The target is a PAS domain S-box-containing protein from Loktanella, possibly a single domain of it: MTQLNMTEVAKRLDGANIPLTIADATRPDMPLCYVNPAFCTATGYDSEQVIGKNCRFLQGDLDNDTARLKMRRGLAQRTGFQVVFRNKRADGSTFDNLVIIEPLTDAEGELLYVVGSQFVLKDGMQAEQTNSAGQGIVREIDKLLQLNERLRATSRQALARSMAASVKLWLER

The starting design is a 63-residue minibinder: MATLDEIEELIDDDPEEAVDLAFDYVIEKTKKAPPDDIGAVRAFMLAYAQLLRALIELQEANQ

Folding the sequences together gives this model.
């Protein structure tokens, strides 16, 4: 089963202090299935107002034709990307939203979920800005990503052993 | 908060706990990052996405 359990997602991600969203790419129009408290704080929306809707609701009637093309093209590539949208908060105030996207695919490369963050760009801020403190954090996260590949390998080995055991039981009937 | 070494030691014996501790690790690093560091945010997003992938695969292995 390839579906995320949103109770388990909330236990793990609600504490993050950056806005996070997950869209369900297996359903028509990619509705949001998860937003964290930081997203609600940043946008002024309650989760109940946004779950089931495509993230475009943040655009209102603002002009985002170019950004929407970048989003469509980026999702088609199945790799991480970012795009800037002009968005509105629930109170009507506007902001430039650097949306950072990481797709989640199945083993066949089909899109399951789209993980997103909303980052408010301030005047003069560049979308690819980093500093030396951030470089240290990136190296630490790279080490964790290497550990995660071992976690995934362990899970695949456990699945393969379970499948082999099931075939063995079938053959011994 | 567990260290990466402590998480690594759990991978084979308790992969579900290792995943939980890995999420906690990234969340705590996210909280300590400079708030305007976009490069760090990209790294966190990749980590969150890949840990969610691991969670899906772990759930499949347990079925």
């Amino acid at each position: 089963m390839t579906q995320l359990n949103m109770t388990e997602v909330a236990k793990r991600l609600d504490g993050a202090n950056i806005p996070l969203t997950i869209a369900d790419a297996t359903r028509p129009d990619m509705p949001l299935c998860y937003v964290n408290p930081a997203f609600c704080t940043a946008t002024g929306y309650d989760s109940e107002q946004v779950i089931g809707k495509n993230c475009r609701f943040l655009q209102g009637d603002l002009d985002n034709d170019t950004a929407r093309l970048k989003m469509r093209r980026g999702l088609a590539q199945r790799t991480g990307f970012q795009v800037v949208f002009r968005n509105k908060r629930a109170d009507g105030s506007t902001f430039d939203n650097l949306v950072i996207i990481e797709p989640l695919t199945d083993a066949e490369g089909e899109l399951l979920y789209v993980v997103g963050s909303q980052f408010v760009l301030k005047d003069g801020m560049q979308a690819e800005q980093t500093n030396s403190a951030g470089q240290g954090i990136v190296r630490e996260i790279d080490k964790l990503l290497q550990l995660n590949e071992r976690l995934r390998a362990t899970s695949r080995q456990a699945l393969a052993r379970s499948m082999a055991a099931s075939v063995k039981l079938w053959l011994e009937r | 908060m567990a260290t990466l070494d402590e998480i690594e030691e759990l991978i084979d014996d308790d992969p579900e706990e290792a995943v939980d501790l890995a999420f906690d690790y990234v969340i705590e690093k996210t909280k300590k990052a400079p708030p305007d560091d976009i490069g760090a945010v990209r790294a966190f997003m990749l980590a969150y996405a890949q840990l969610l992938r691991a969670l899906i695969e772990l759930q499949e292995a347990n079925q």

The site combines target strands (including I100, S117 and F119), the segment from R12 to L20, and a helical stretch lined by I141, L144, L147 and L151. The binder's third helix lies across all three regions, with its first two helices adding contacts alongside. All structures and effects on binding here are computed predictions, not measurements. Each candidate mutates the baseline, the best binder so far.

## Candidate 1: A22M

Binder A22, in helix 2, only grazes target L144. With methionine, predicted binding is improved, and A22M enters the baseline. The longer side chain reaches target L144, L147 and N148, probably filling space that alanine leaves empty.

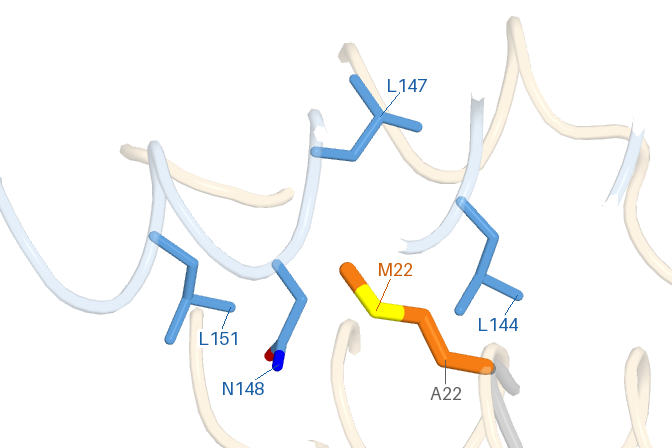
A22M beside target L144, L147, N148 and L151, with the old side chain gray, the new one orange and target residues blue. Only one of the repeated predictions is pictured each time, with dashes for its possible hydrogen bonds; the text counts only contacts that most of the models share.

## Candidate 2: P34D

Binder loop residue P34 has no lasting target contact. Aspartate is predicted to be tolerated, and the baseline stands. It merely brushes target N131, apparently too peripheral to matter.

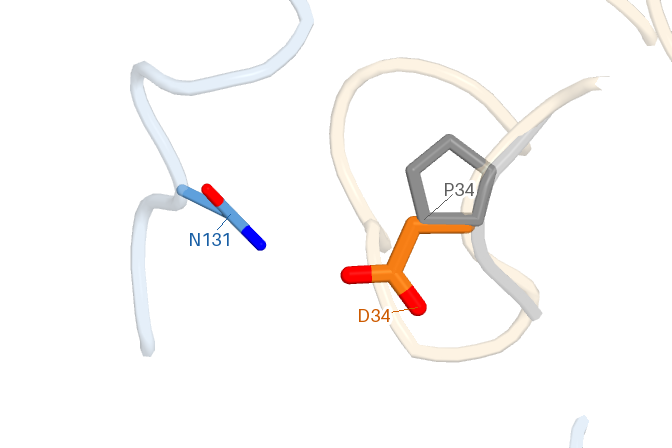
P34D beside target N131.

## Candidate 3: M22T

Binder M22 rests against target L144, L147 and N148. Threonine is predicted to destabilize the complex, so methionine stays. Only the L147 contact survives, supporting the idea that this position needs reach.

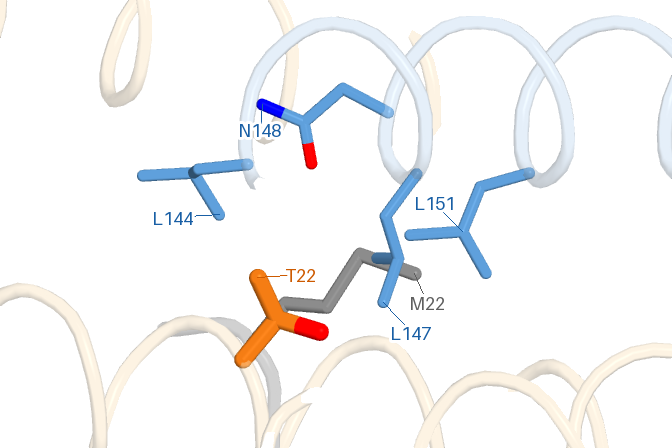
M22T with target L144, L147, N148 and L151.

## Candidate 4: A33P and A54K

Binder loop residue A33 skims target I137, while A54 in helix 3 lies against target R152. Predicted binding is reduced, and the pair is dropped. The proline makes no steady contact; the lysine hydrogen-bonds to the target backbone at N148 and L151. Meanwhile target R152 loses its bonds to binder Q50 and E57, a plausible cost, though neither mutation is tested alone.

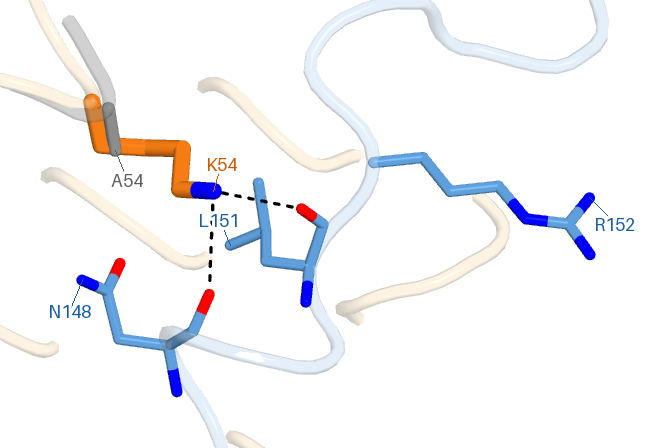
A54K with target N148, L151 and R152.

## Candidate 5: V19I and R42L

Binder V19 in helix 2 touches target L151; R42 in helix 3 touches target I100 and hydrogen-bonds to Q82. The pair is predicted to be damaging and is set aside. Both new side chains keep those neighbors, but leucine cannot form the hydrogen bond. Either that loss or isoleucine's added bulk could be responsible.

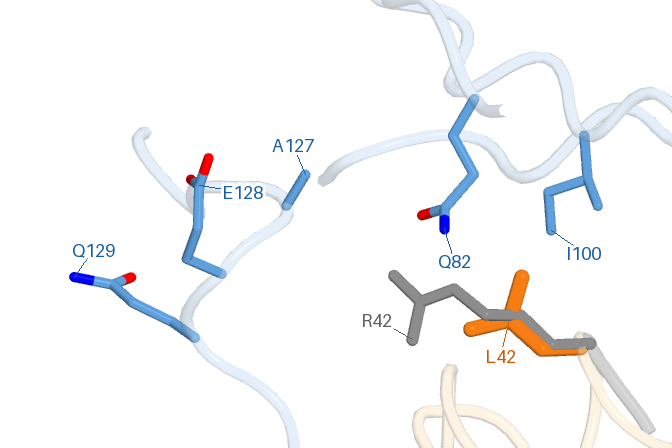
R42L among target Q82, I100, A127 and Q129.

## Candidate 6: D36E and I38D

Binder loop residue D36 contacts target M125, and I38 in helix 3 nestles against target L98, F119 and A127. Predicted binding is sharply reduced; neither mutation is kept. Both replacements make only glancing contacts. Putting a charge into isoleucine's hydrophobic surroundings is the likeliest cause, although D36E may contribute.

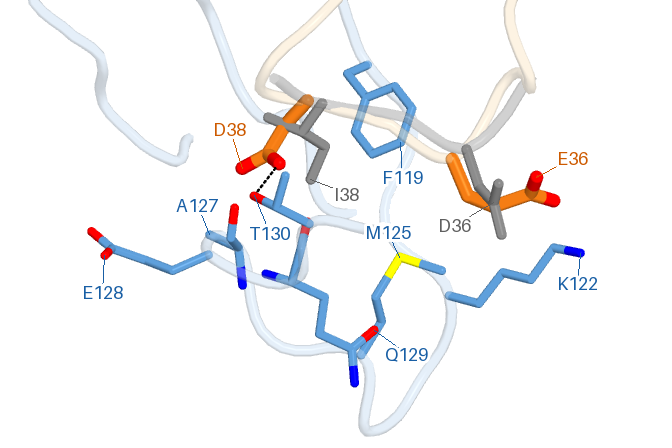
I38D and D36E near target F119, M125, A127 and Q129.

## Candidate 7: M22L and E57M

Binder M22 spans target L144, L147 and N148, while E57 in helix 3 forms salt bridges with target R152 and R156. Together the mutations are predicted to destabilize the complex, and the baseline holds. Leucine retains only the L144 contact, and the new methionine touches both arginines without offsetting their charge. Either loss could matter.

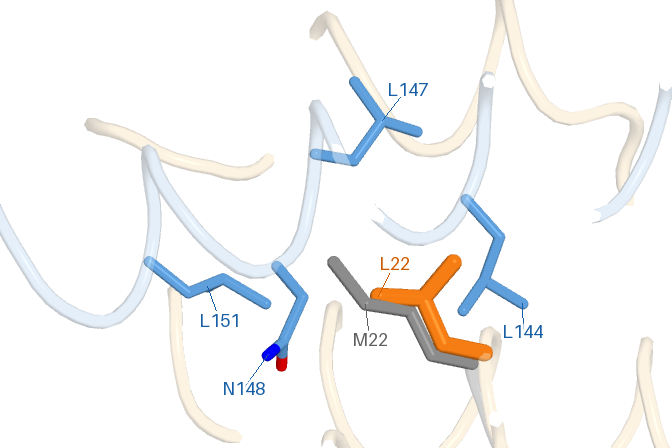
M22L with target L144, L147, N148 and L151.

## Candidate 8: V41H and R53Q

In binder helix 3, V41 contacts target I18 and I100; R53 hydrogen-bonds to the target T105 backbone and sits close to target R152. This pair is predicted to be advantageous, and both are carried forward. Histidine lies against target I18 and F119 and hydrogen-bonds to S117. Glutamine keeps the backbone bond, adds contact with target L104 and removes a positive charge beside R152. The gain may reflect the new hydrogen bond, relieved repulsion or both.

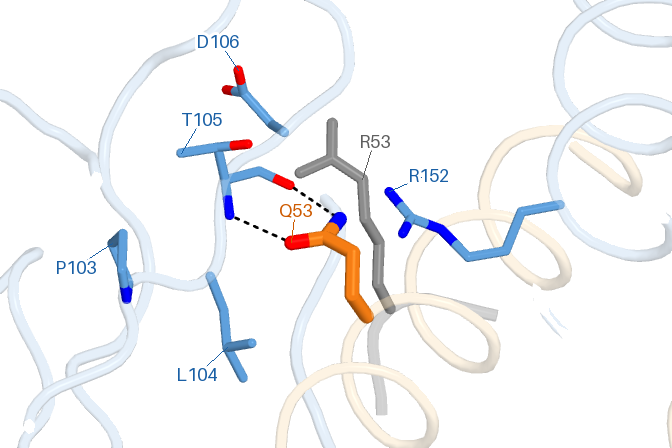
R53Q beside target L104, T105 and R152.

## Candidate 9: F44L and L46N

In binder helix 3, F44 meets target I18, I137 and I141, and L46 meets target L145. Predicted binding is essentially unchanged, so neither mutation is adopted. Leucine still covers I137 and I141, perhaps enough to stand in for the ring. Asparagine only skims target E102 and L145, at no evident cost.

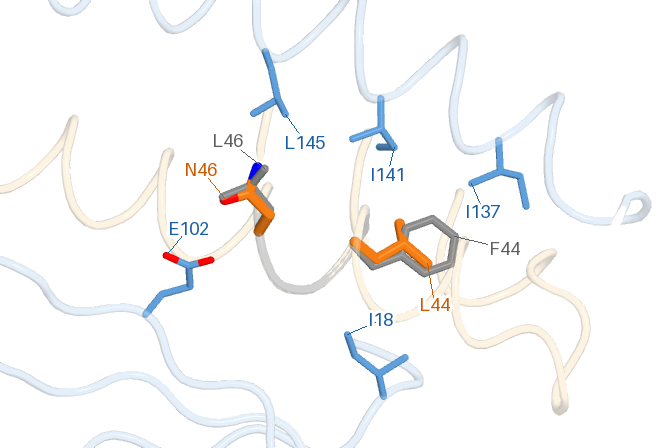
F44L and L46N with target I18, E102, I137, I141 and L145.

## Candidate 10: V26E and L58M

Binder V26 in helix 2 contacts target I141 and L144; L58 in helix 3 contacts target L151. The combination is predicted to be tolerated but is not kept. Glutamate retains I141 and methionine retains L151. New contacts elsewhere, including binder L52 with target L13, may offset the lost L144 contact.

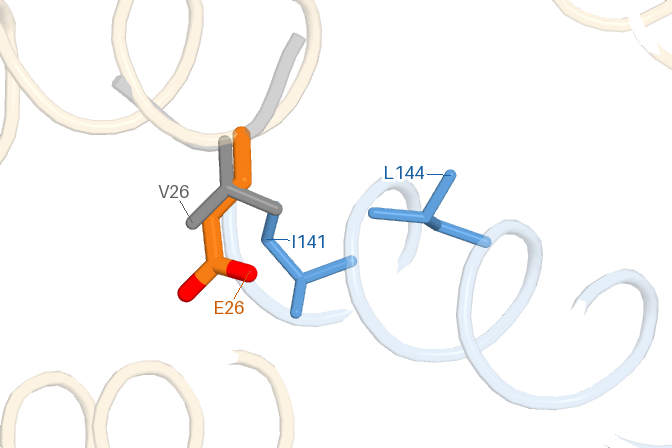
V26E beside target I141 and L144.

## Candidate 11: K32R

Binder K32 in helix 2 scarcely reaches target I137. Arginine leaves predicted binding about the same, and lysine stays. The charge and the faint contact are both preserved, which probably explains the result.

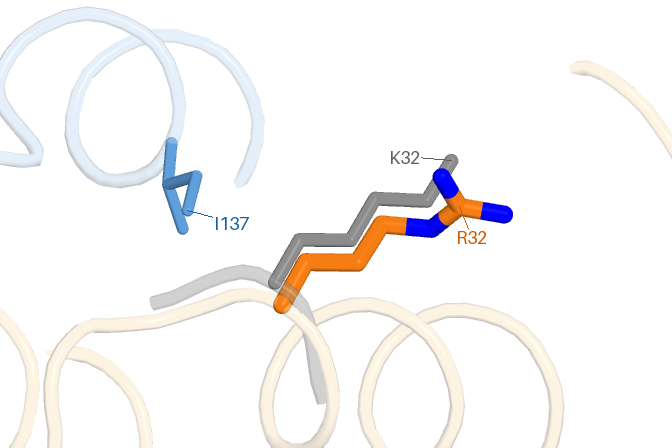
K32R near target I137.

## Candidate 12: D36N and L58F

Binder D36 now forms a salt bridge with target K122 as well as touching M125, and binder L58 rests on target L151. Predicted binding is unchanged, as is the baseline. Asparagine keeps only M125, while phenylalanine leaves L151 and grazes target S155. Neither lost interaction appears essential.

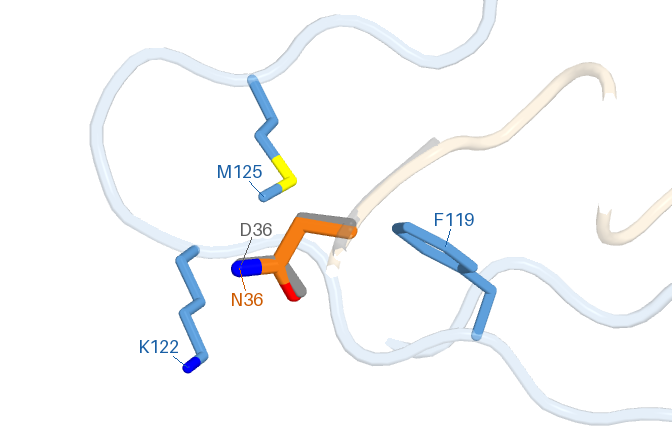
D36N with target F119, K122 and M125.

## Candidate 13: R42Y and L52N

Binder R42 touches target I100 and hydrogen-bonds to Q82 and the backbone of A127 and Q129. Binder L52, also in helix 3, touches target L104. The mutations are predicted to be tolerated, without displacing the baseline. Tyrosine keeps I100 and asparagine keeps L104. Arginine's hydrogen bonds seem dispensable here, which weakens them as an explanation for candidate 5.

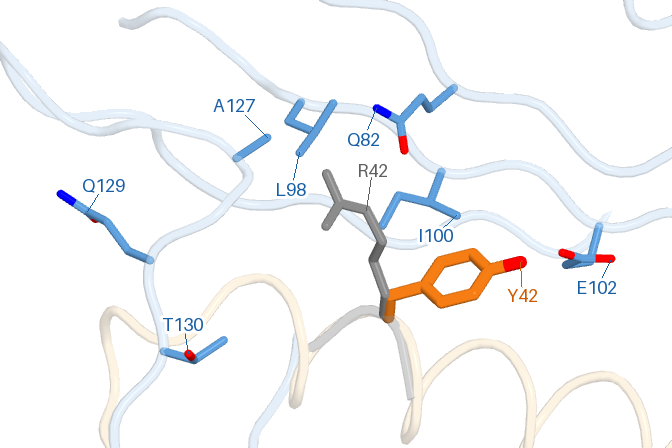
R42Y among target Q82, I100, A127 and Q129.

## Candidate 14: E8D

Binder E8 in helix 1 lies against target L147 and R150, forming a salt bridge with the latter. Shortening it leaves predicted binding unchanged, and the baseline remains. Aspartate preserves the bridge and the L147 contact, so either acid seems adequate.

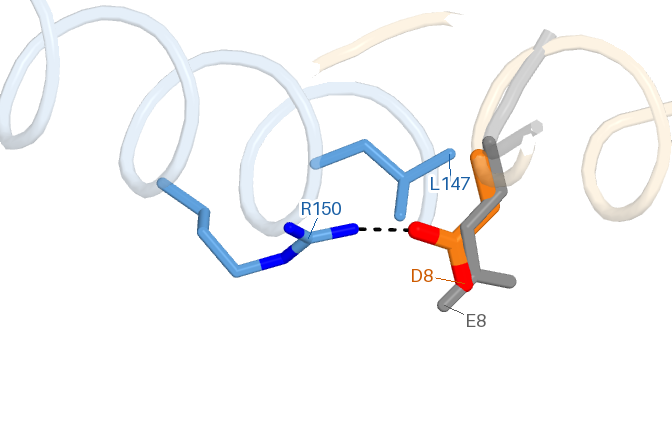
E8D beside target L147 and R150.

## Candidate 15: E8D and Y48F

Binder E8 again starts against target L147 and R150, while Y48 in helix 3 sits among target L13, A16, I18 and L20. The pair is predicted to stabilize the complex, and both join the baseline. Aspartate behaves as before, and phenylalanine keeps tyrosine's neighbors. Since E8D alone is neutral, Y48F probably drives the gain, plausibly by removing a hydroxyl from a nonpolar pocket.

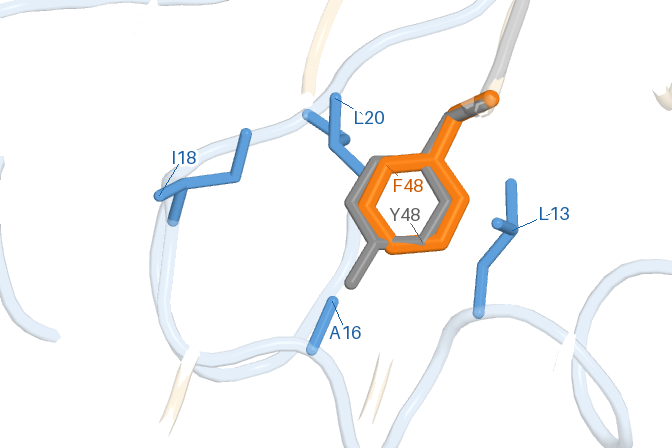
Y48F among target L13, A16, I18 and L20.

## Candidate 16: D12T and A43S

Binder D12 in helix 1 lightly brushes target R150 and T154; A43 in helix 3 contacts target I141. Predicted binding holds steady, and neither mutation is retained. Threonine has no persistent contact and serine keeps I141, suggesting that little of importance changes.

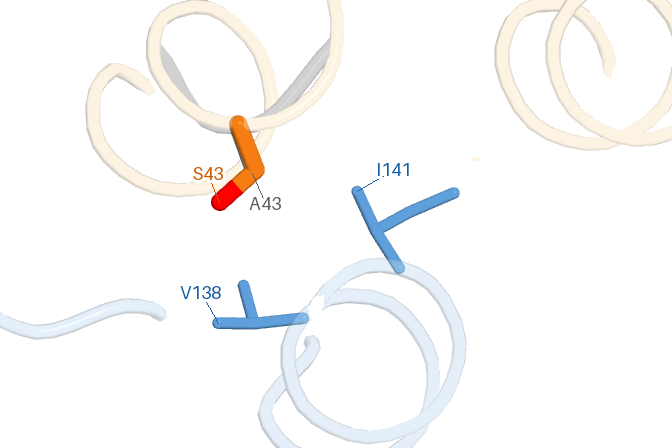
A43S beside target V138 and I141.

## Candidate 17: E57F

Binder E57 pairs its charge with target R152 and R156. Phenylalanine is predicted to be damaging, so glutamate stays. The ring leans on R152, but both salt bridges disappear. Their loss is the likely cause, consistent with E57M in candidate 7.

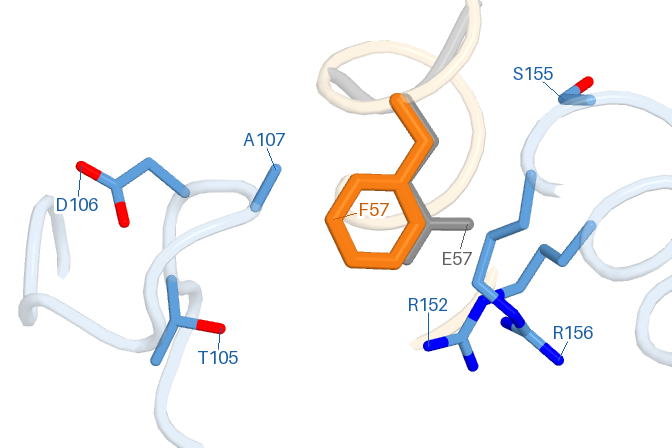
E57F near target R152, S155 and R156.

## The final design

Candidate 15 is the best overall, carrying E8D, A22M, V41H, Y48F and R53Q. Its predicted binding is greatly improved over the start, and its interface is modelled with confidence.

Final sequence: MATLDEIDELIDDDPEEAVDLMFDYVIEKTKKAPPDDIGAHRAFMLAFAQLLQALIELQEANQ

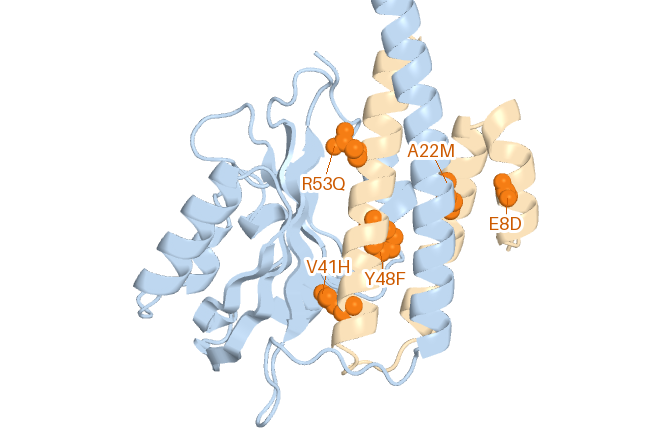
The final complex, with the target pale blue, the binder pale orange and side chains that differ from the start as orange spheres.

## What this target wants

The predictions favor hydrophobic side chains in each region of the site. Binder position 22 suits a long, flexible methionine against target L144 and N148. Position 48 suits phenylalanine among target L13, A16, I18 and L20, and position 38 suits isoleucine against target F119, though the evidence there comes from a paired change.

Around target R152 and R156, the predictions favor an acid at binder position 57. Neutral glutamine at binder 53 is favored together with histidine at 41, which hydrogen-bonds to target S117; their separate contributions are unknown. Binder positions 8, 32 and 34 each accept the substitution tried.

The predictions argue against shortening binder M22 or removing the charge of E57. Paired mutations also caution against lysine at binder 54, V19I combined with R42L and, most strongly, I38D combined with D36E.